# Design review: a minibinder against monooxygenase YdhR

The binder covers a patch of the Pseudomonadota monooxygenase YdhR where two helical stretches and their neighbouring loops bring hydrophobic side chains together, bordered by polar and charged ones. All structures and outcomes here are computed, with no affinity measurements behind them.

Target sequence: MTFALLQVDFPFSGPWGQGLEGISHDLAADIASEPGLRWKIWTECQDQRVAGGLYLFESHAFAEKYLLKHSKRLADFGVQDLRAIIFDVNDALTAMTRGPI

Starting binder, 92 residues: SKEFKKMMKEVYKLVKDAVEKGVPAKELAEYIMKDPKLVPNFFQFVFTFGMQIWEEAKGGGGKSKEEKEMNKKVMKFAKEVFKEYRKLEEQQ

Predicted structure:
Amino acid sequence: MTFALLQVDFPFSGPWGQGLEGISHDLAADIASEPGLRWKIWTECQDQRVAGGLYLFESHAFAEKYLLKHSKRLADFGVQDLRAIIFDVNDALTAMTRGPI
Amino acid sequence: SKEFKKMMKEVYKLVKDAVEKGVPAKELAEYIMKDPKLVPNFFQFVFTFGMQIWEEAKGGGGKSKEEKEMNKKVMKFAKEVFKEYRKLEEQQ
């Protein structure tokens, strides 16, 4: 079984921290029920004005389907210049460093 | 927060008024660009309001059909204004 890691980032002007939490609660709940998703780490960097996430999927197919849906949704939120890569996961090295797989 | 809710209402009114008056997207983008305080507020509005519309489409809410239709127009126009803003920014 080959896990896939989806890495997403995009330019973002806020809100940040608790402000992001407040407006994203329902989106987070929707993402939590995404088929094949094991977990998501939400990322934000206010200093560089970038937001995004790291997603562990059970397969590349799940990651690809999600990325198509989510990229369209983010465009509807006004997001531009989205960057995304779907990675293979090196299971042995990740396990040695206690990565949550 | 109260300040965030006030900002959202003010930007909504600005965009809605522009929709109702038929203001071209480029013209509103130019207006926004000239006001340093309005620029970040507009960007936050586009993202936050887009999430609100997405949430309402899932759950129905208490808003009237007419209000939902107006909000879709406001959001569509806001995205057009955002695109025009980016074009103007590239020219500078």
């Amino acid at each position: 079984m080959t896990f896939a890691l989806l890495q997403v980032d995009f330019p973002f002007s806020g809100p940040w921290g608790q402000g992001l939490e407040g407006i994203s609660h329902d989106l987070a709940a929707d993402i939590a029920s995404e088929p094949g998703l094991r977990w998501k780490i939400w990322t934000e960097c206010q200093d560089q004005r970038v937001a995004g996430g790291l997603y562990l999927f059970e397969s590349h197919a799940f990651a690809e389907k999600y990325l198509l849906k989510h990229s369209k949704r983010l465009a509807d939120f006004g997001v531009q210049d989205l960057r995304a890569i779907i990675f293979d996961v090196n299971d042995a090295l990740t396990a040695m460093t206690r990565g949550p797989i | 927060s109260k300040e965030f809710k006030k900002m959202m209402k003010e930007v909504y009114k600005l965009v809605k008024d522009a929709v109702e008056k038929g203001v071209p997207a480029k013209e509103l983008a130019e207006y926004i660009m000239k006001d340093p305080k309005l620029v970040p507020n507009f960007f936050q509005f586009v993202f936050t309001f887009g999430m609100q519309i997405w949430e309402e489409a899932k759950g129905g809410g208490g808003k009237s059909k007419e209000e939902k239709e107006m909000n879709k127009k406001v959001m569509k126009f806001a995205k057009e204004v955002f695109k025009e803003y980016r074009k103007l920014e590239e020219q500078q």

In the starting model, the binder's third helix lies across target Phe12, Ile23, Leu27, Phe77 and Val79, while its fourth meets target Asp76, Gly78 and Gln80. Each trial mutates the incumbent, the best design so far, and is judged against it.

1. Val46 to His is predicted to weaken binding. This third-helix valine only grazes target Phe77 and Gly78, and the histidine variant cannot be placed reliably on the target. A larger, more polar ring may fit poorly so near the hydrophobic patch. The starting design remains the incumbent.

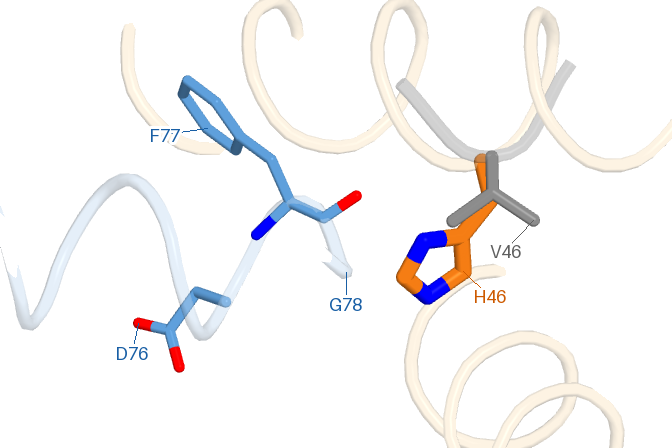
Binder Val46 to His beside target Asp76, Phe77 and Gly78, with the old side chain gray, the new one orange and target residues blue. The close-ups each come from a single predicted structure, whose polar contacts are dashed; a bond that most other predictions lack is treated as absent in the text.

2. With Thr48 to Val in place, the binder is predicted to outperform the incumbent. Threonine, on the third helix, rests against target Ile23. Valine keeps that contact and adds target Pro15, while binder Met75 picks up target Phe77. Exchanging a hydroxyl for a methyl plausibly suits these nonpolar neighbours. Val48 is carried forward.

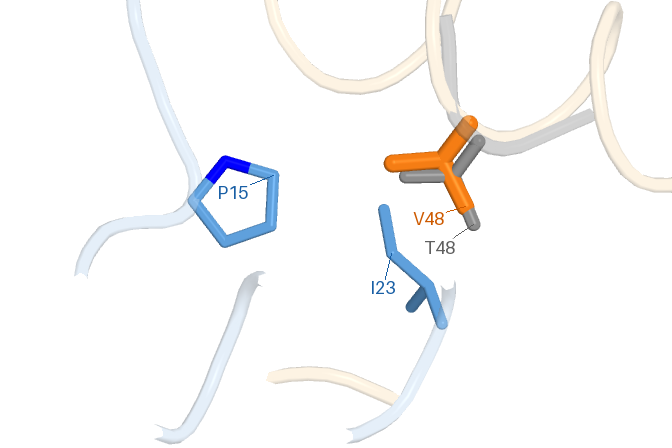
Binder Thr48 to Val, with target Pro15 and Ile23.

3. Met51 to Gln, Lys58 to Ile and Phe82 to Asn together seem to diminish predicted affinity greatly. In the incumbent, Met51 lies against target Ile23 and Phe77, Lys58 forms a salt bridge with target Asp30, and Phe82 meets target Gln80. The variant has no dependable bound structure. Burying an amide or losing the charge pair could be responsible, but this trial cannot separate the mutations, and the set is dropped.

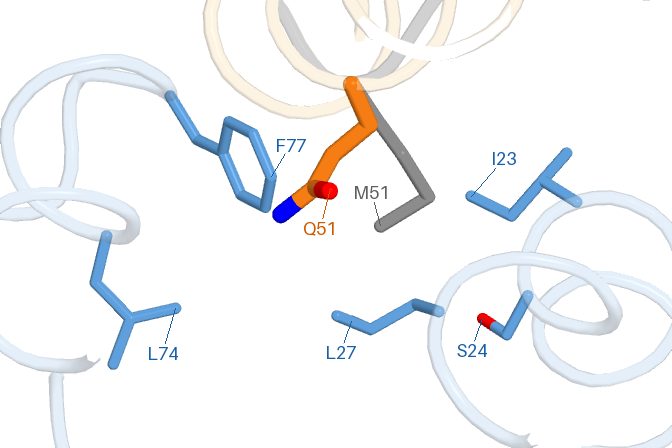
Binder Met51 to Gln, overlaid on the earlier design's pose, near target Ile23, Leu27 and Phe77.

4. Given Val48 to Ser, Met51 to Val and Ile53 to Gln, the model would expect much diminished binding. Val48 and Met51 normally cover target Pro15, Ile23 and Phe77 between them, while Ile53 has no lasting contact with the target. No convincing complex emerges. Smaller side chains may leave the patch poorly covered, or Gln53 may unsettle the binder's fold. The incumbent stands.

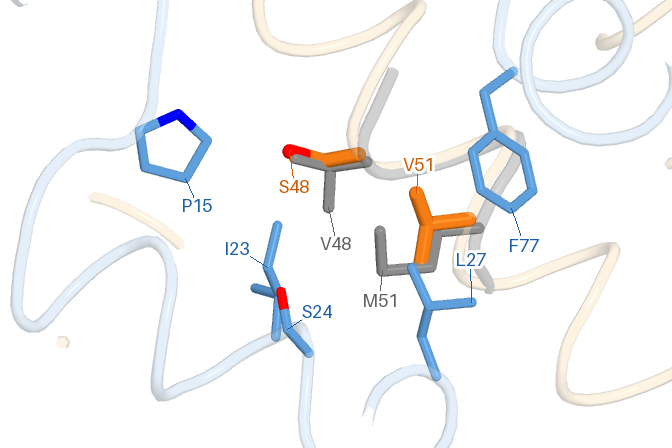
Binder Met51 to Val and Val48 to Ser, overlaid on the earlier design's pose, near target Pro15, Ile23 and Phe77.

5. Once Trp54 is changed to Val, the binder is predicted to hold the target far more loosely. The third-helix tryptophan spans target Asp26, Leu27, Asp30, Arg73 and Phe77, linking both helical stretches. Valine is probably too small to bridge them, and the variant's placement is uncertain. Trp54 stays.

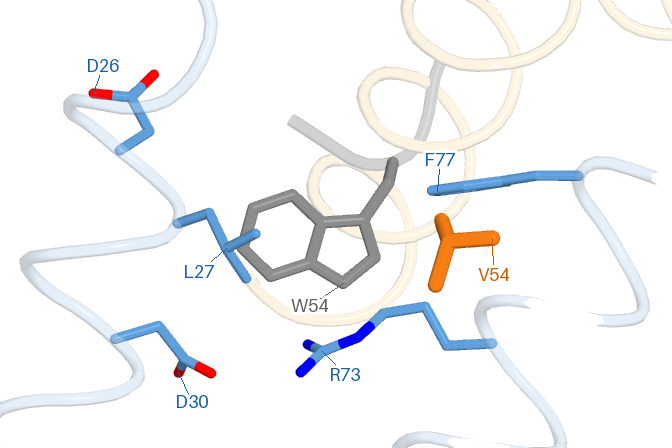
Binder Trp54 to Val, with target Asp26, Leu27, Asp30, Arg73 and Phe77.

6. Lys83 to His is flagged by the model as probably far looser than the incumbent. The lysine, on the fourth helix, only brushes target Gln80, yet the variant yields no trustworthy complex. The contacts do not explain so large a loss. Lys83 is retained.

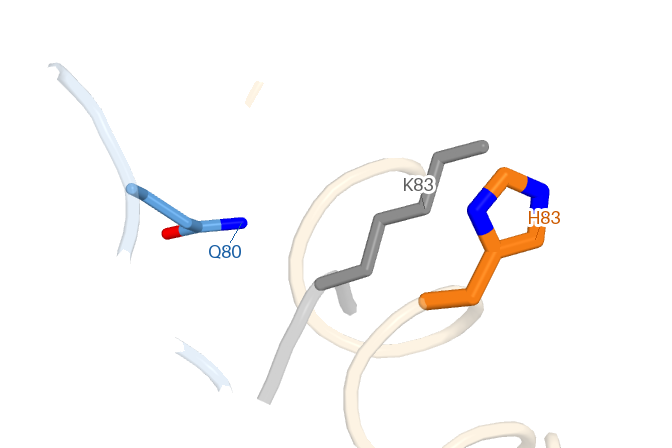
Binder Lys83 to His, with target Gln80.

7. Phe47 to Asp sharply weakens predicted binding. From the third helix, the phenyl ring nestles among target Phe12, Ile23, Phe77 and Val79. With aspartate, the model finds no secure arrangement. The likely cost is twofold: the ring's packing disappears, and a carboxylate would have to shed its water to enter a nonpolar pocket. The mutation is dropped.

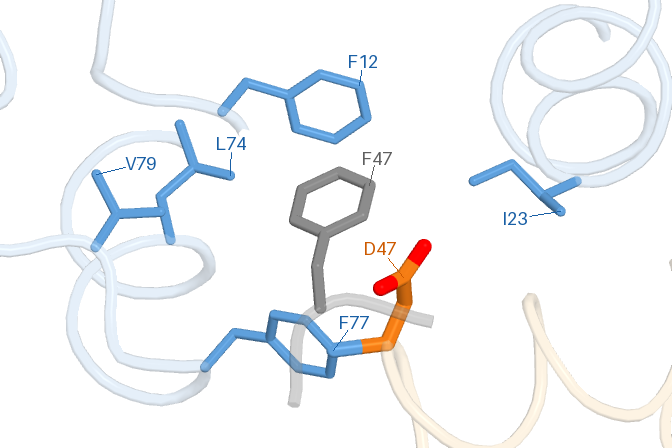
Binder Phe47 to Asp among target Phe12, Ile23, Phe77 and Val79.

8. With Phe43 to Leu in place, the binder is expected to underperform the incumbent by a wide margin. Phe43, early in the third helix, leans on target Ser13 in a loop, and the leucine variant cannot be positioned with confidence. That modest contact offers little explanation for the size of the drop. The incumbent is unchanged.

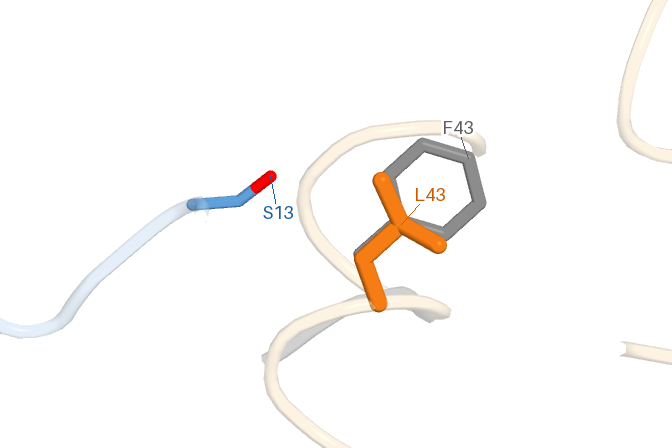
Binder Phe43 to Leu, with target Ser13.

9. Phe82 to Asn, on its own, seems to enhance predicted affinity greatly. On the fourth helix, phenylalanine simply rests against target Gln80, whereas asparagine hydrogen-bonds to Gln80 and to the backbone of target Gly78. Binder Phe43 loses its packing against target Ser13. A small amide appears to match this loop's polar groups better than a ring does. Asn82 is carried forward, and suspicion for trial 3 shifts to the other two mutations.

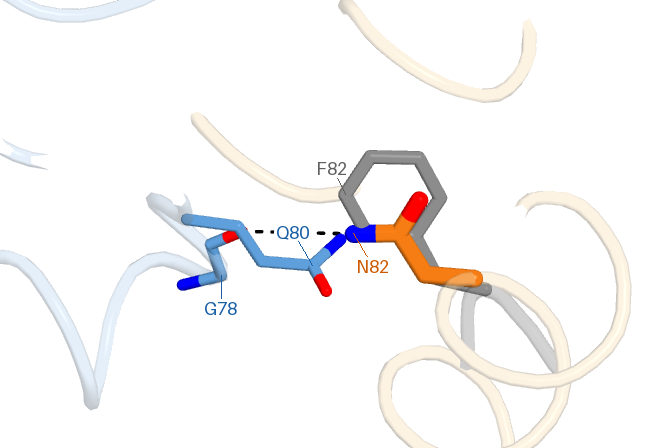
Binder Phe82 to Asn, with target Gly78 and Gln80.

10. Given Phe4 to Ala, Phe47 to Trp and Met51 to Ile, the model would expect diminished binding. Ala4 gives up the first helix's contacts with target Pro15 and Ile23. Trp47 keeps target Phe12, Phe77 and Val79 and reaches Phe10, Leu20 and Leu74, but leaves Ile23. Ile51 retains target Ile23 and Phe77. Elsewhere, binder Phe43 regains target Ser13, and binder Lys79 settles against target Asp76 and Gly78. The added contacts may not repay the lost ones, though no single mutation can be blamed. None is kept.

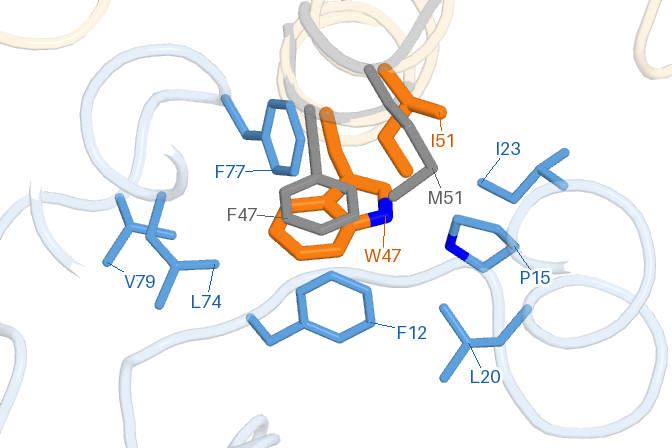
Binder Phe47 to Trp and Met51 to Ile, with target Phe12, Leu20, Ile23, Leu74 and Phe77.

11. Phe47 to Arg is predicted to weaken binding severely. The ring's contacts with target Phe12, Ile23, Phe77 and Val79 give way to an unresolved binding mode. Arginine is large, but its charged tip prefers water. Taken with aspartate, this suggests that the pocket tolerates neither sign of charge. Phe47 stays.

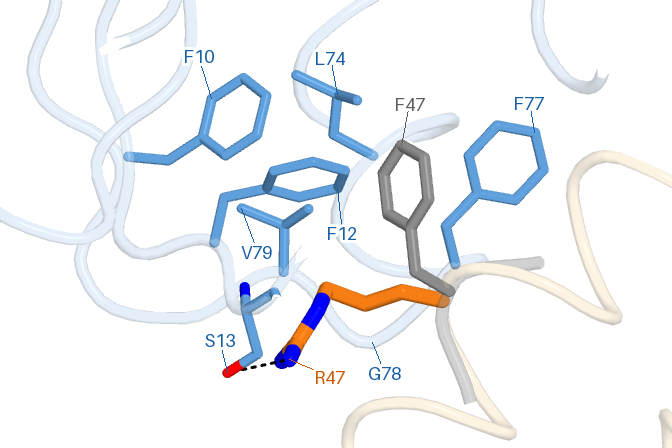
Binder Phe47 to Arg, with target Phe10, Phe12, Phe77 and Val79.

12. Gly50 to Lys, Met51 to Val and Arg86 to Ser are flagged together in the prediction as probably much looser than the incumbent. Gly50 skims target Asp76 and Phe77, Met51 covers target Ile23 and Phe77, and Arg86 pairs with target Asp81. The variant has no reliable placement. Crowding at position 50, reduced packing and a lost salt bridge are all possible causes. The incumbent stands.

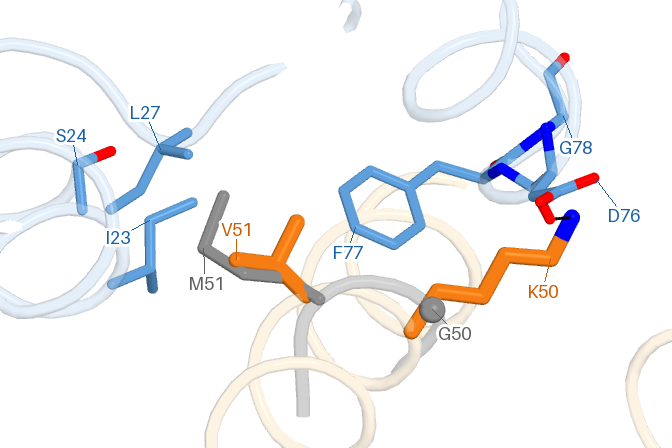
Binder Met51 to Val and Gly50 to Lys, with target Ile23, Leu27, Asp76 and Phe77.

13. Pro40 to Glu, Phe43 to Lys and Val48 to Thr together improve predicted binding. Pro40 and Phe43, both on the third helix, make only glancing contact with target Ser13. Afterwards, Glu40 forms a salt bridge with target Arg49, and Lys43 lies against Ser13. Thr48, the starting residue, keeps target Ile23 but releases Pro15. Binder Gln44 gains a hydrogen bond to the Ser13 backbone, while binder Asn82 loses its bond to target Gln80. The new polar contacts may outweigh these losses, but credit belongs to the set, and all three mutations are carried forward.

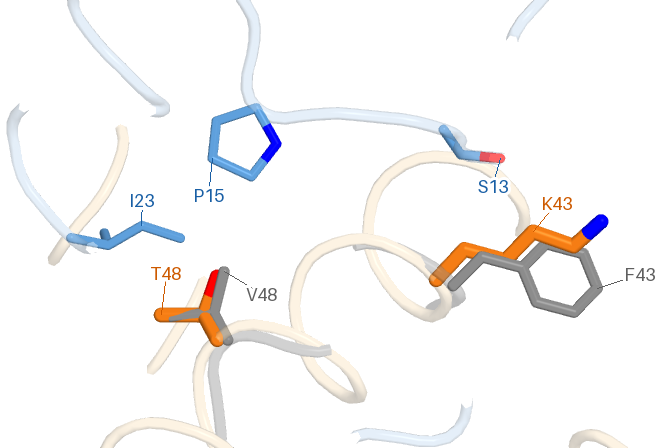
Binder Val48 to Thr and Phe43 to Lys, with target Ser13, Pro15 and Ile23.

14. With Phe47 to Val in place, the modelled binder falls far short of the incumbent. Valine scarcely reaches target Phe12, Phe77 and Val79 and no longer meets Ile23. Binder Met51 gains target Ser24, but binder Gln44 loses its hydrogen bond to target Ser13. Being hydrophobic is apparently insufficient here unless the side chain also fills the pocket. Phe47 is retained.

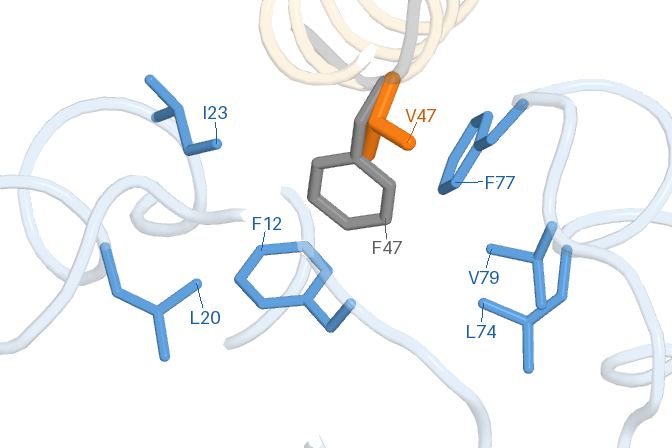
Binder Phe47 to Val among target Phe12, Ile23, Phe77 and Val79.

15. Glu40 to Leu seems to leave computed affinity essentially intact. The salt bridge with target Arg49 is exchanged for packing against target Ser13. Either the two interactions are worth about the same or neither contributes much, so the bridge looks dispensable. The incumbent keeps Glu40.

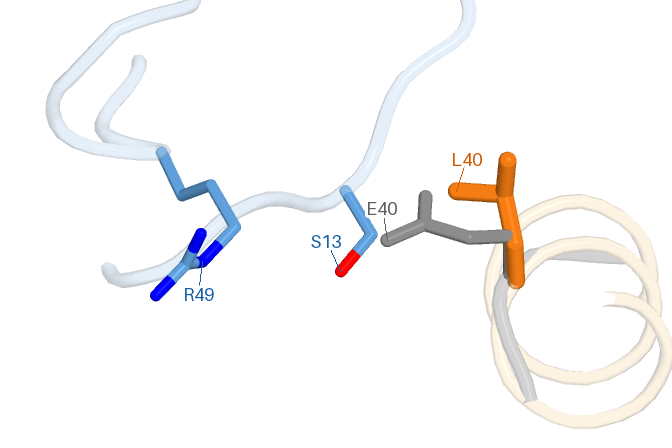
Binder Glu40 to Leu, with target Ser13 and Arg49.

16. Given Arg86 to Lys, the model would expect improved binding. Both side chains reach from the fourth helix to form a salt bridge with target Asp81. Lysine's shorter reach and compact charge may suit the spacing, but the contacts alone do not account for the gain. Lys86 is carried forward.

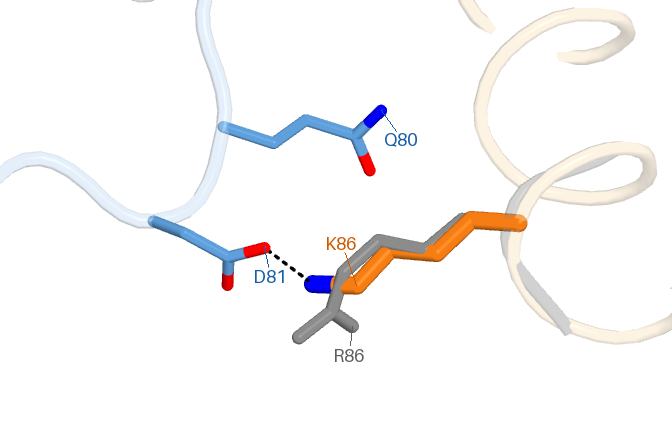
Binder Arg86 to Lys, with target Gln80 and Asp81.

17. Once Phe47 to His, Gly50 to Asn and Met51 to Gln are introduced, the binder is expected to bind far more loosely. In the incumbent, Phe47 fills its pocket, Gly50 lightly touches target Asp76 and Phe77, and Met51 stretches over target Ile23, Ser24, Leu27 and Phe77. No well-defined complex results, plausibly because the new polar side chains face a largely nonpolar surface. Their separate effects are unknown, and the set is dropped.

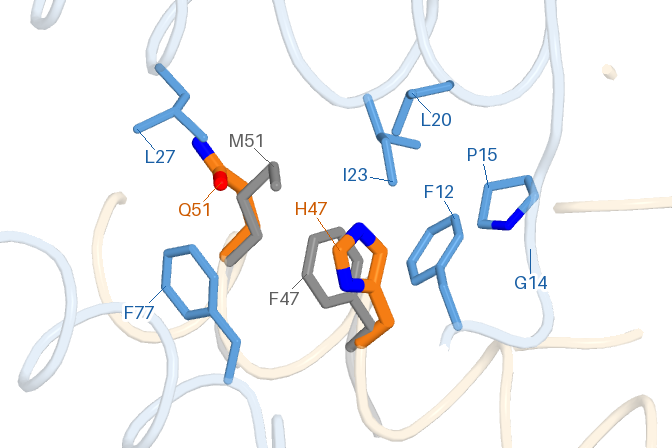
Binder Phe47 to His and Met51 to Gln, overlaid on the earlier design's pose, near target Phe12, Ile23, Leu27 and Phe77.

The best design overall comes from trial 16. It ranks far above the start in predicted binding, and its interface is modelled with confidence. It carries Pro40 to Glu, Phe43 to Lys, Phe82 to Asn and Arg86 to Lys, with position 48 back at threonine.

Final binder: SKEFKKMMKEVYKLVKDAVEKGVPAKELAEYIMKDPKLVENFKQFVFTFGMQIWEEAKGGGGKSKEEKEMNKKVMKFAKEVNKEYKKLEEQQ

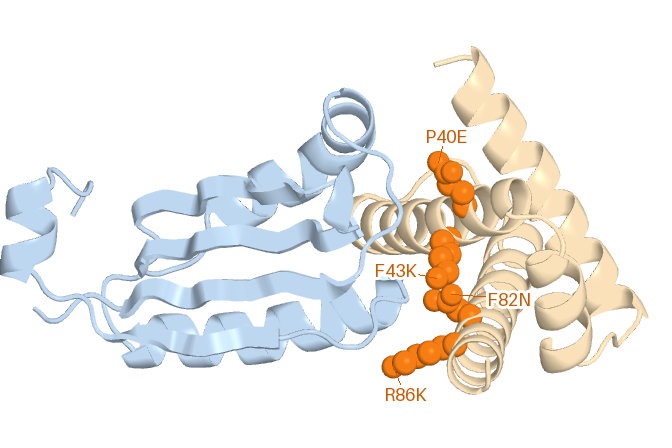
The final complex, with the target pale blue, the binder pale orange and side chains that differ from the start as orange spheres.

The predictions favor a hydrophobic centre on the binder's third helix: Phe47 in the pocket formed by target Phe12, Ile23, Phe77 and Val79, and the broad ring of Trp54 across both target helical stretches. Met51 packs between them and is the safest choice there, although it is only ever replaced alongside other mutations. Position 48 accommodates valine or threonine, with valine ahead when they are compared alone.

Around that centre, the predictions favor polar partners: a small amide at binder position 82 for the backbone of target Gly78, and lysine at 86 for target Asp81. The best model also pairs binder Lys58 and Lys79 with target Asp30 and Asp76, and binder Gln44 with the backbone of target Ser13, though none of these is tested alone. The predictions argue against charge or lost bulk at binder position 47, a small residue at 54, histidine at 46 or 83, leucine at 43, and several polar replacements together in the hydrophobic centre.